A phenylalanine sits on one of this target's helices, and near it runs a strand whose backbone is available for pairing. Together they frame our site on the Na+-translocating membrane potential-generating system MpsC domain-containing protein from Bacillota.

Here is the target sequence: MTKERMNAIRIIDELIAYFFAQQITDINIDLDYGLSQTEISVQGPCKEEPADLDQLEDVLNSERQEELEEYYSSLLGENRNYHELNLLGALVDGADITFDNQQLSITVYRKRS

And here is the starting design, a 79-residue minibinder: HSDNYARFNIDDLDDLFEVVIRNADDDDRDFLRAAYRDFMYYLELFRESGDPEVEEEFRATARYMVRILLYFFLPFADN

Computed backbone of the complex, before any changes:
Amino acid sequence: MTKERMNAIRIIDELIAYFFAQQITDINIDLDYGLSQTEISVQGPCKEEPADLDQLEDVLNSERQEELEEYYSSLLGENRNYHELNLLGALVDGADITFDNQQLSITVYRKRS
Amino acid sequence: HSDNYARFNIDDLDDLFEVVIRNADDDDRDFLRAAYRDFMYYLELFRESGDPEVEEEFRATARYMVRILLYFFLPFADN
Repeated sequence: MTKERMNAIRIIDELIAYFFAQQITDINIDLDYGLSQTEISVQGPCKEEPADLDQLEDVLNSERQEELEEYYSSLLGENRNYHELNLLGALVDGADITFDNQQLSITVYRKRS
Repeated sequence: HSDNYARFNIDDLDDLFEVVIRNADDDDRDFLRAAYRDFMYYLELFRESGDPEVEEEFRATARYMVRILLYFFLPFADN
């Protein structure tokens, strides 16, 4: 399994965990695993807008930093909620987040190196 | 969309999982059916209760199911 396939799995894994934390189980996942870019979109019904969407969007649109990825990976895994958001930000290059008509939608992008 | 596009719905994996089972080696089929059965069990139990222990098990089985689906639906993505 390649590094990029593992990273796609990690991204999907963390996005699903976010939706589960919002009590969303009816989840659609779209994976476009292209040659130059991986695009992952996750959507589900969400009764109320999550309070942390602005923070999530800031994290996911922050520039990837290899030093931060290594730092957060070295922390204790016991604090999973905090660690998981920062790990996701270290894996993606950008995101589009929408909450409209009781639907939460998160699309993330990762360029191949 | 690229040639390596996949779509999943966590609530409705029956058709996709049937493809996984059909293409699996005979030795793996019982294991794969057991894994899917565990996933469905914890999905239903989580919907009923929201118990933190049940939620943790459901998350683990859901993540495992996604890994299986990716292994079967994106084998050529490793080229």

In that design, the binder's first strand paired with target residues I27 to Y33, while its third helix lay against the target helix bearing I9, D13 and that phenylalanine, F20. Every structure here was predicted, and every effect came from comparing computed interfaces, with nothing measured. Changes always refer to the binder, and each trial was built on, and judged against, the best design so far.

The first trial, L70->V in the third helix, gave a predicted gain and was kept. Leucine had touched target I9 and hydrogen-bonded to target R5 through its backbone. Valine lost that bond but packed against both residues, so a shorter hydrophobic side chain may fit better here.

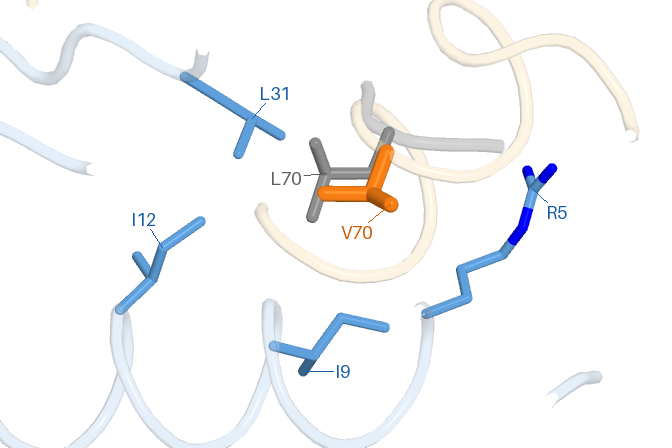
L70->V near target R5, I9, I12 and L31, with the old side chain gray, the new one orange and target residues blue. Throughout, dashed lines are the polar contacts of just the one model drawn; the text follows the consensus of the predictions, so the two can differ.

R63->I/D78->E, in the same helix, was less likely to bind, by the model, and was dropped. Isoleucine still touched target D13 but could not keep arginine's salt bridge to it. The longer glutamate lost aspartate's hydrogen bond to target T2 and its salt bridge to target R112. Either loss could have been responsible.

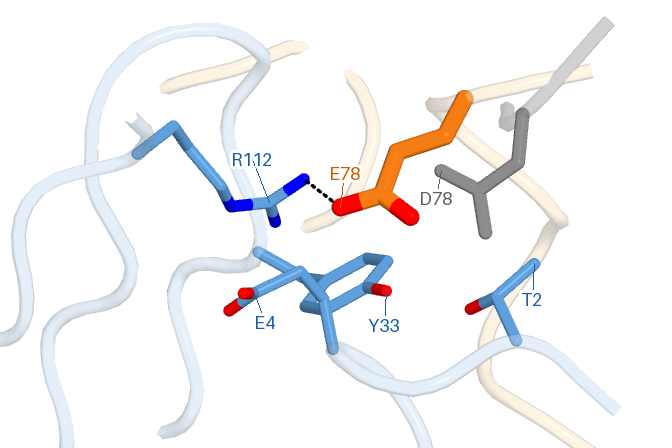
D78->E near target T2, E4, Y33 and R112.

N4->K/L74->D brought a large predicted loss and was discarded. The model could no longer place the binder reliably. Binder N4, in the strand, had paired with target Y33, and helical L74 had rested on target L31 and Y33. A charge on that hydrophobic patch was plausibly costly, though the lysine may have contributed.

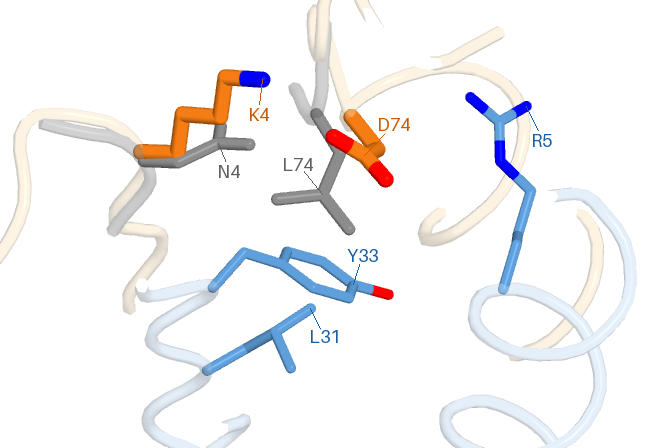
N4->K/L74->D near target R5, L31 and Y33.

With S2->D, in the N-terminal loop, the model saw a loss, so serine stayed. It had hydrogen-bonded to target D32, whereas aspartate found no lasting contact, probably because the two acids repelled each other.

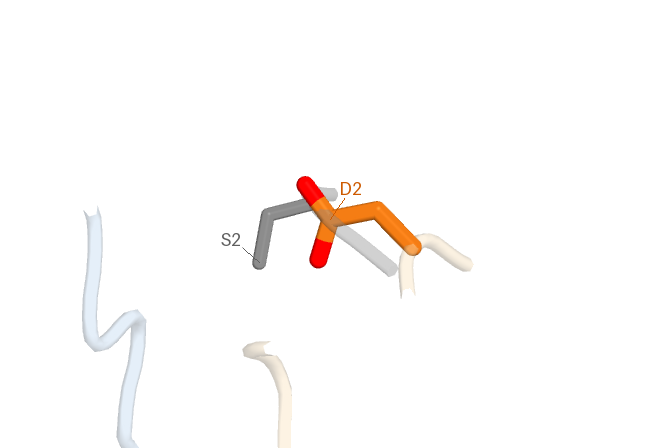
S2->D, with the old binder overlaid on the new pose and no target residue near enough to draw.

R59->W, in the third helix, made no real predicted difference and was not kept. Arginine had touched target A17, while tryptophan reached target F20 and T25. The binder shifted, however, and its R47 lost hydrogen bonds to T25, perhaps cancelling any benefit.

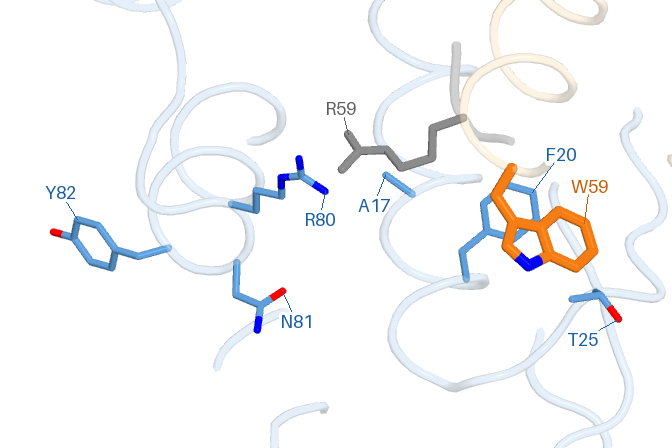
R59->W near target A17, F20, T25, R80, N81 and Y82.

F8->I/I10->F produced a large predicted gain and became the best design so far. Strand position 8 kept its backbone pairing with target I29 but stopped packing on it. In the following loop, F10 preserved isoleucine's contacts with target I27 and also reached target F20, while binder R47 gained a salt bridge to target D26. The meeting of aromatic rings is an attractive explanation, but the two changes came together.

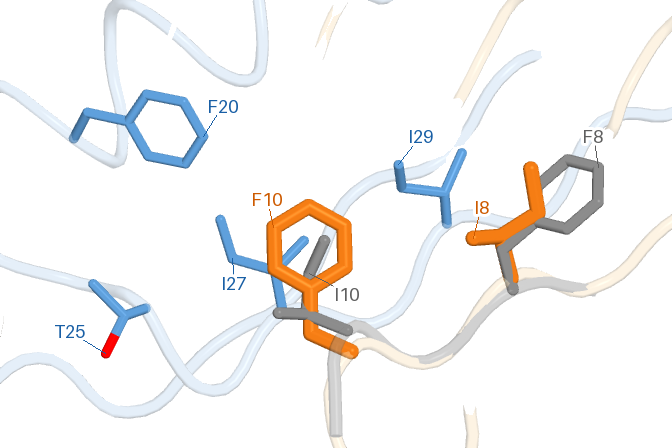
F8->I/I10->F near target F20, T25, I27 and I29.

A62->V left the prediction about level, and alanine stayed. This third-helix position traded contact with target F20 for target I16, apparently one hydrophobic contact for another of similar worth.

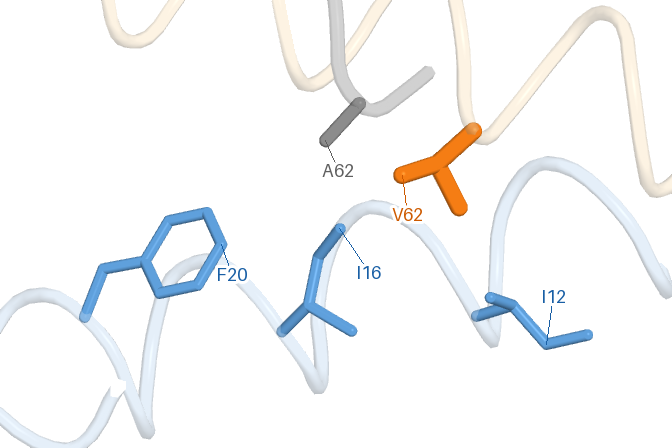
A62->V near target I12, I16 and F20.

The model rated N4->G/A6->L more likely to bind, and both strand changes were carried forward. Backbone pairing with target Y33 and L31 persisted. Glycine gave up asparagine's packing on Y33, leucine added no steady contact, and binder I8 now packed on target I29. The strand may have settled differently, but the contacts do not clearly explain the gain.

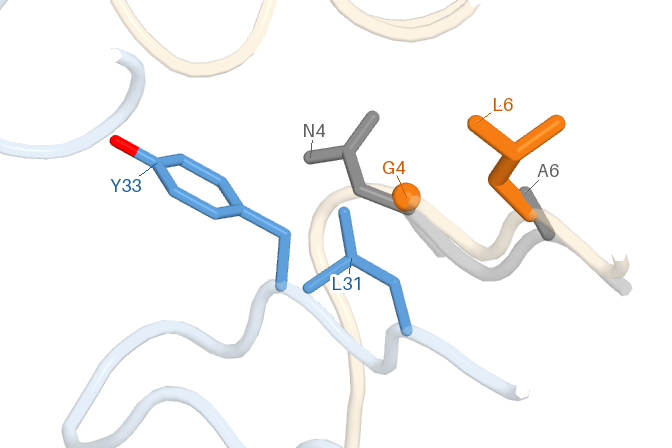
N4->G/A6->L near target L31 and Y33.

D3->P/E55->N was a predicted loss and was set aside. Proline still touched target L35 but lost the strand's backbone bond to target Y33, which fits its lack of an amide hydrogen. In the third helix, asparagine only grazed target F20, where glutamate had packed. Both could have mattered.

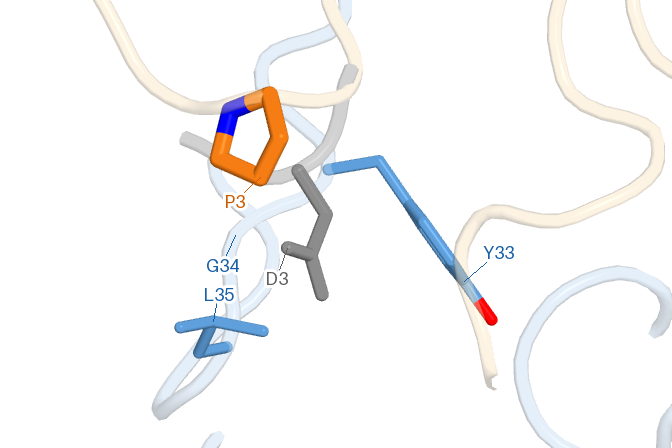
D3->P near target Y33, G34 and L35.

G4->L made binding less likely, by the model, so glycine remained. Leucine kept the backbone pairing with target Y33 and even added packing against it. The contacts do not account for this result, a reminder that touching more need not help.

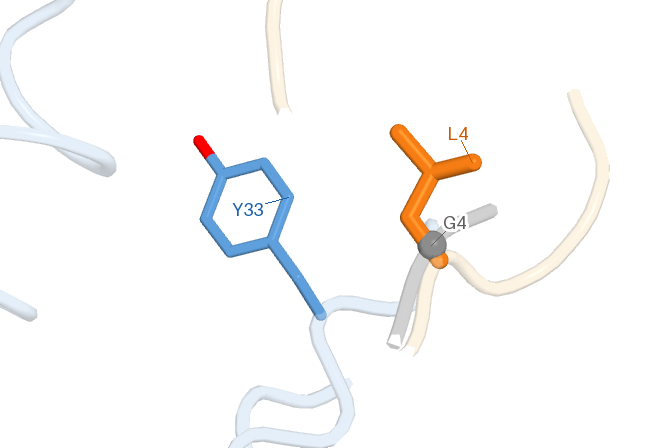
G4->L near target Y33.

For F10->G the predicted loss was large, and phenylalanine was retained. Glycine lost both the packing on target F20 and I27 and the backbone pairing with I27. Binder F46 also came away from F20. This single change suggests that a large hydrophobic side chain here anchors the surrounding interface.

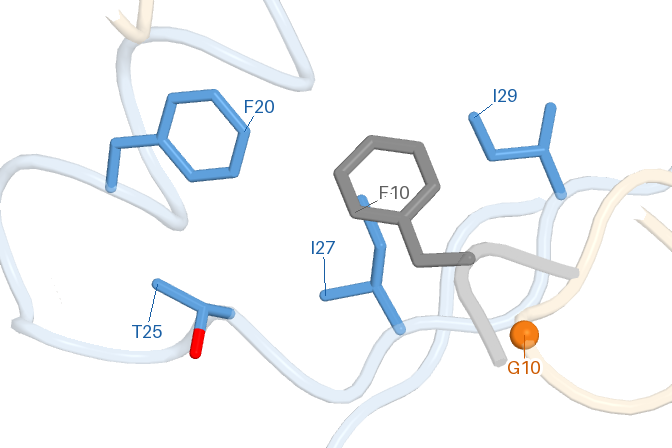
F10->G near target F20, T25, I27 and I29.

D51->T/R67->Q was neutral in the model and was not adopted. Loop position 51 had no steady target contact with either residue. In the third helix, glutamine packed on target I9 as arginine had, so that contact seemed not to need a charge.

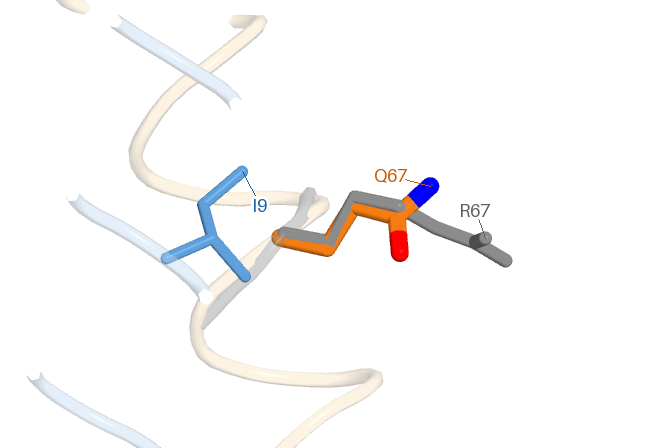
R67->Q near target I9.

Y5->K/R67->Q left the predicted binding essentially unchanged, and neither was kept. In the strand, tyrosine had hydrogen-bonded to target D30 and lain across D30, L31 and D32. Lysine touched only D32, while glutamine again held the contact with target I9.

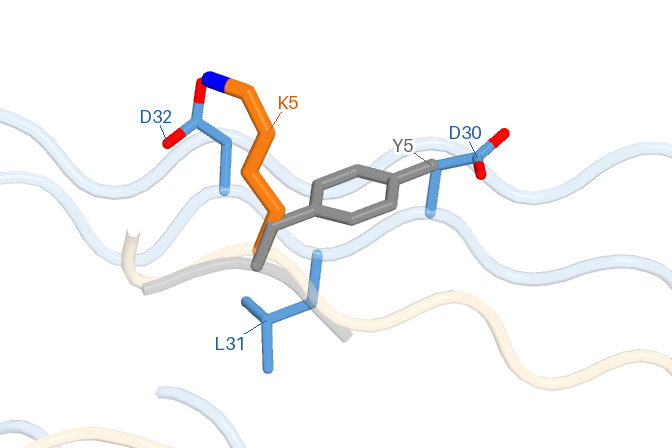
Y5->K near target D30, L31 and D32.

V54->I gave neither a predicted gain nor a loss, and valine stayed. This third-helix position had no lasting target contact before or after.

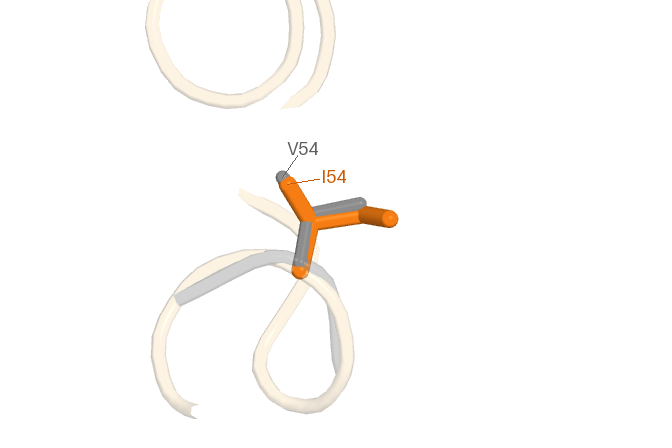
V54->I, with no target residue near enough to draw.

Y5->K/E56->A came out about even in the model and was passed over. Lysine formed a salt bridge with target D32, possibly making up for tyrosine's lost contacts. Helical position 56 engaged the target with neither side chain.

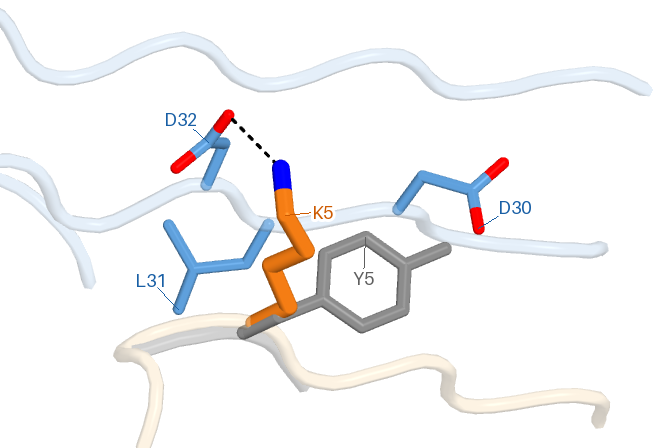
Y5->K beside target D30, L31 and D32.

With Y5->K/D14->E, the prediction held steady, and the best design so far stood. Lysine both packed on target D32 and paired with its charge, while position 14, in the first helix, stayed out of contact. A salt bridge alone evidently did not guarantee an advantage.

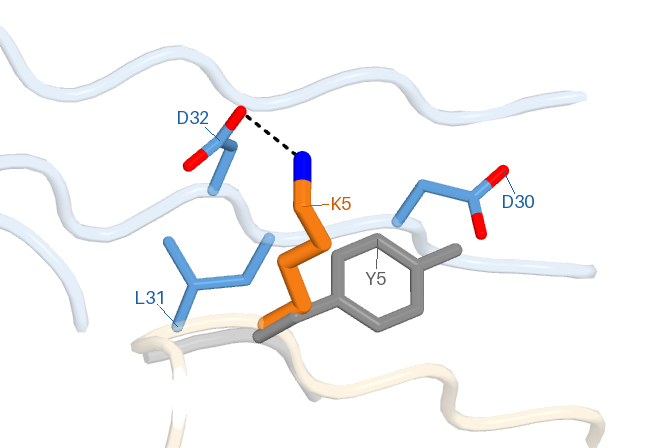
Y5->K with target residues D30, L31 and D32.

D3->T/Y5->K had no clear predicted effect and was not taken up. Threonine lost the backbone bond to target Y33 but packed on target G34 as well as L35, and lysine touched target D32. So losing that bond was not always costly, which tempers the explanation offered for proline.

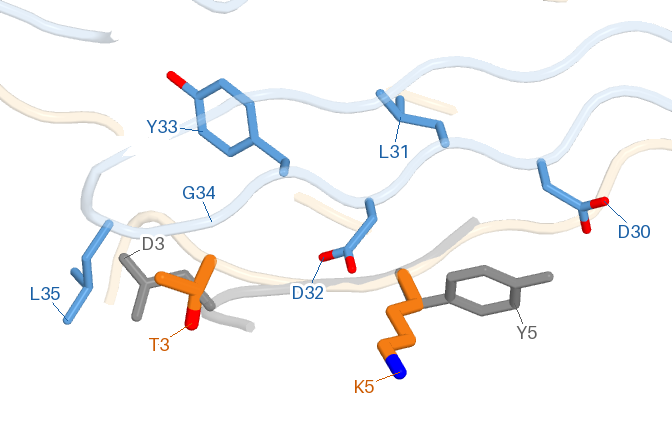
D3->T/Y5->K near target D30, L31, D32, Y33, G34 and L35.

Y5->K/N23->D was, by the model, about as likely to bind as the best design so far, and was not kept. Lysine packed on target D32 in place of tyrosine's broader contacts, and first-helix position 23 made no steady contact either way.

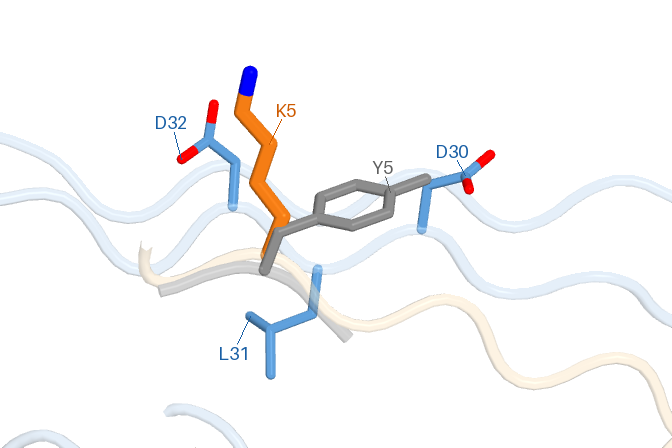
Y5->K alongside target D30, L31 and D32.

The best design overall carried N4->G/A6->L/F8->I/I10->F/L70->V. It was far more likely to bind than the start, by the model, and its interface was predicted with confidence.

Its sequence was: HSDGYLRINFDDLDDLFEVVIRNADDDDRDFLRAAYRDFMYYLELFRESGDPEVEEEFRATARYMVRILVYFFLPFADN

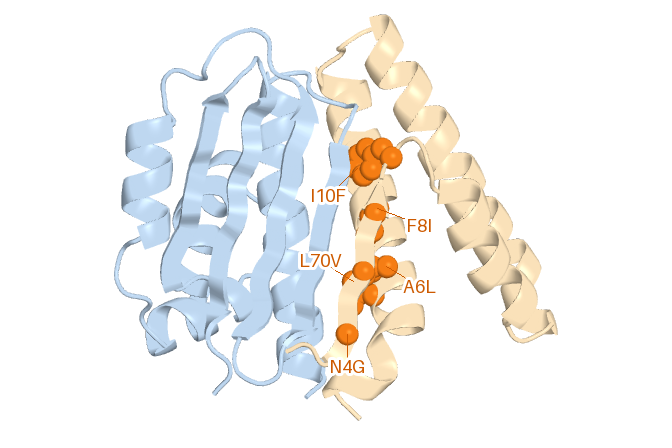
The whole final complex, with the target pale blue, the binder pale orange and side chains that differ from the start as orange spheres.

So what does this target want? The predictions favor a binder strand that pairs with the target's backbone at I27, I29, L31 and Y33, ending in a large hydrophobic residue at binder position 10. Phenylalanine there reached target F20, which binder F46, F58 and A62 also surrounded. Glycine was preferred to leucine at position 4, and serine to aspartate at position 2, beside target D32.

Along the binder's third helix, the predictions favor valine over leucine at position 70, against target R5 and I9. The best design also kept L74 on target L31 and Y33, and set R7, R47 and R63 opposite target D30, D26 and D13, though none of these was tested alone. Binder positions 5, 59, 62 and 67 tolerated the alternatives tried, and changes away from the interface brought no evident benefit.

The predictions argue most clearly against stripping the side chain from binder position 10, placing an acid at position 2 or putting leucine at position 4. With less certainty, since these changes came in pairs, they also discourage a charge at position 74, proline at position 3 and giving up the salt bridge to target D13.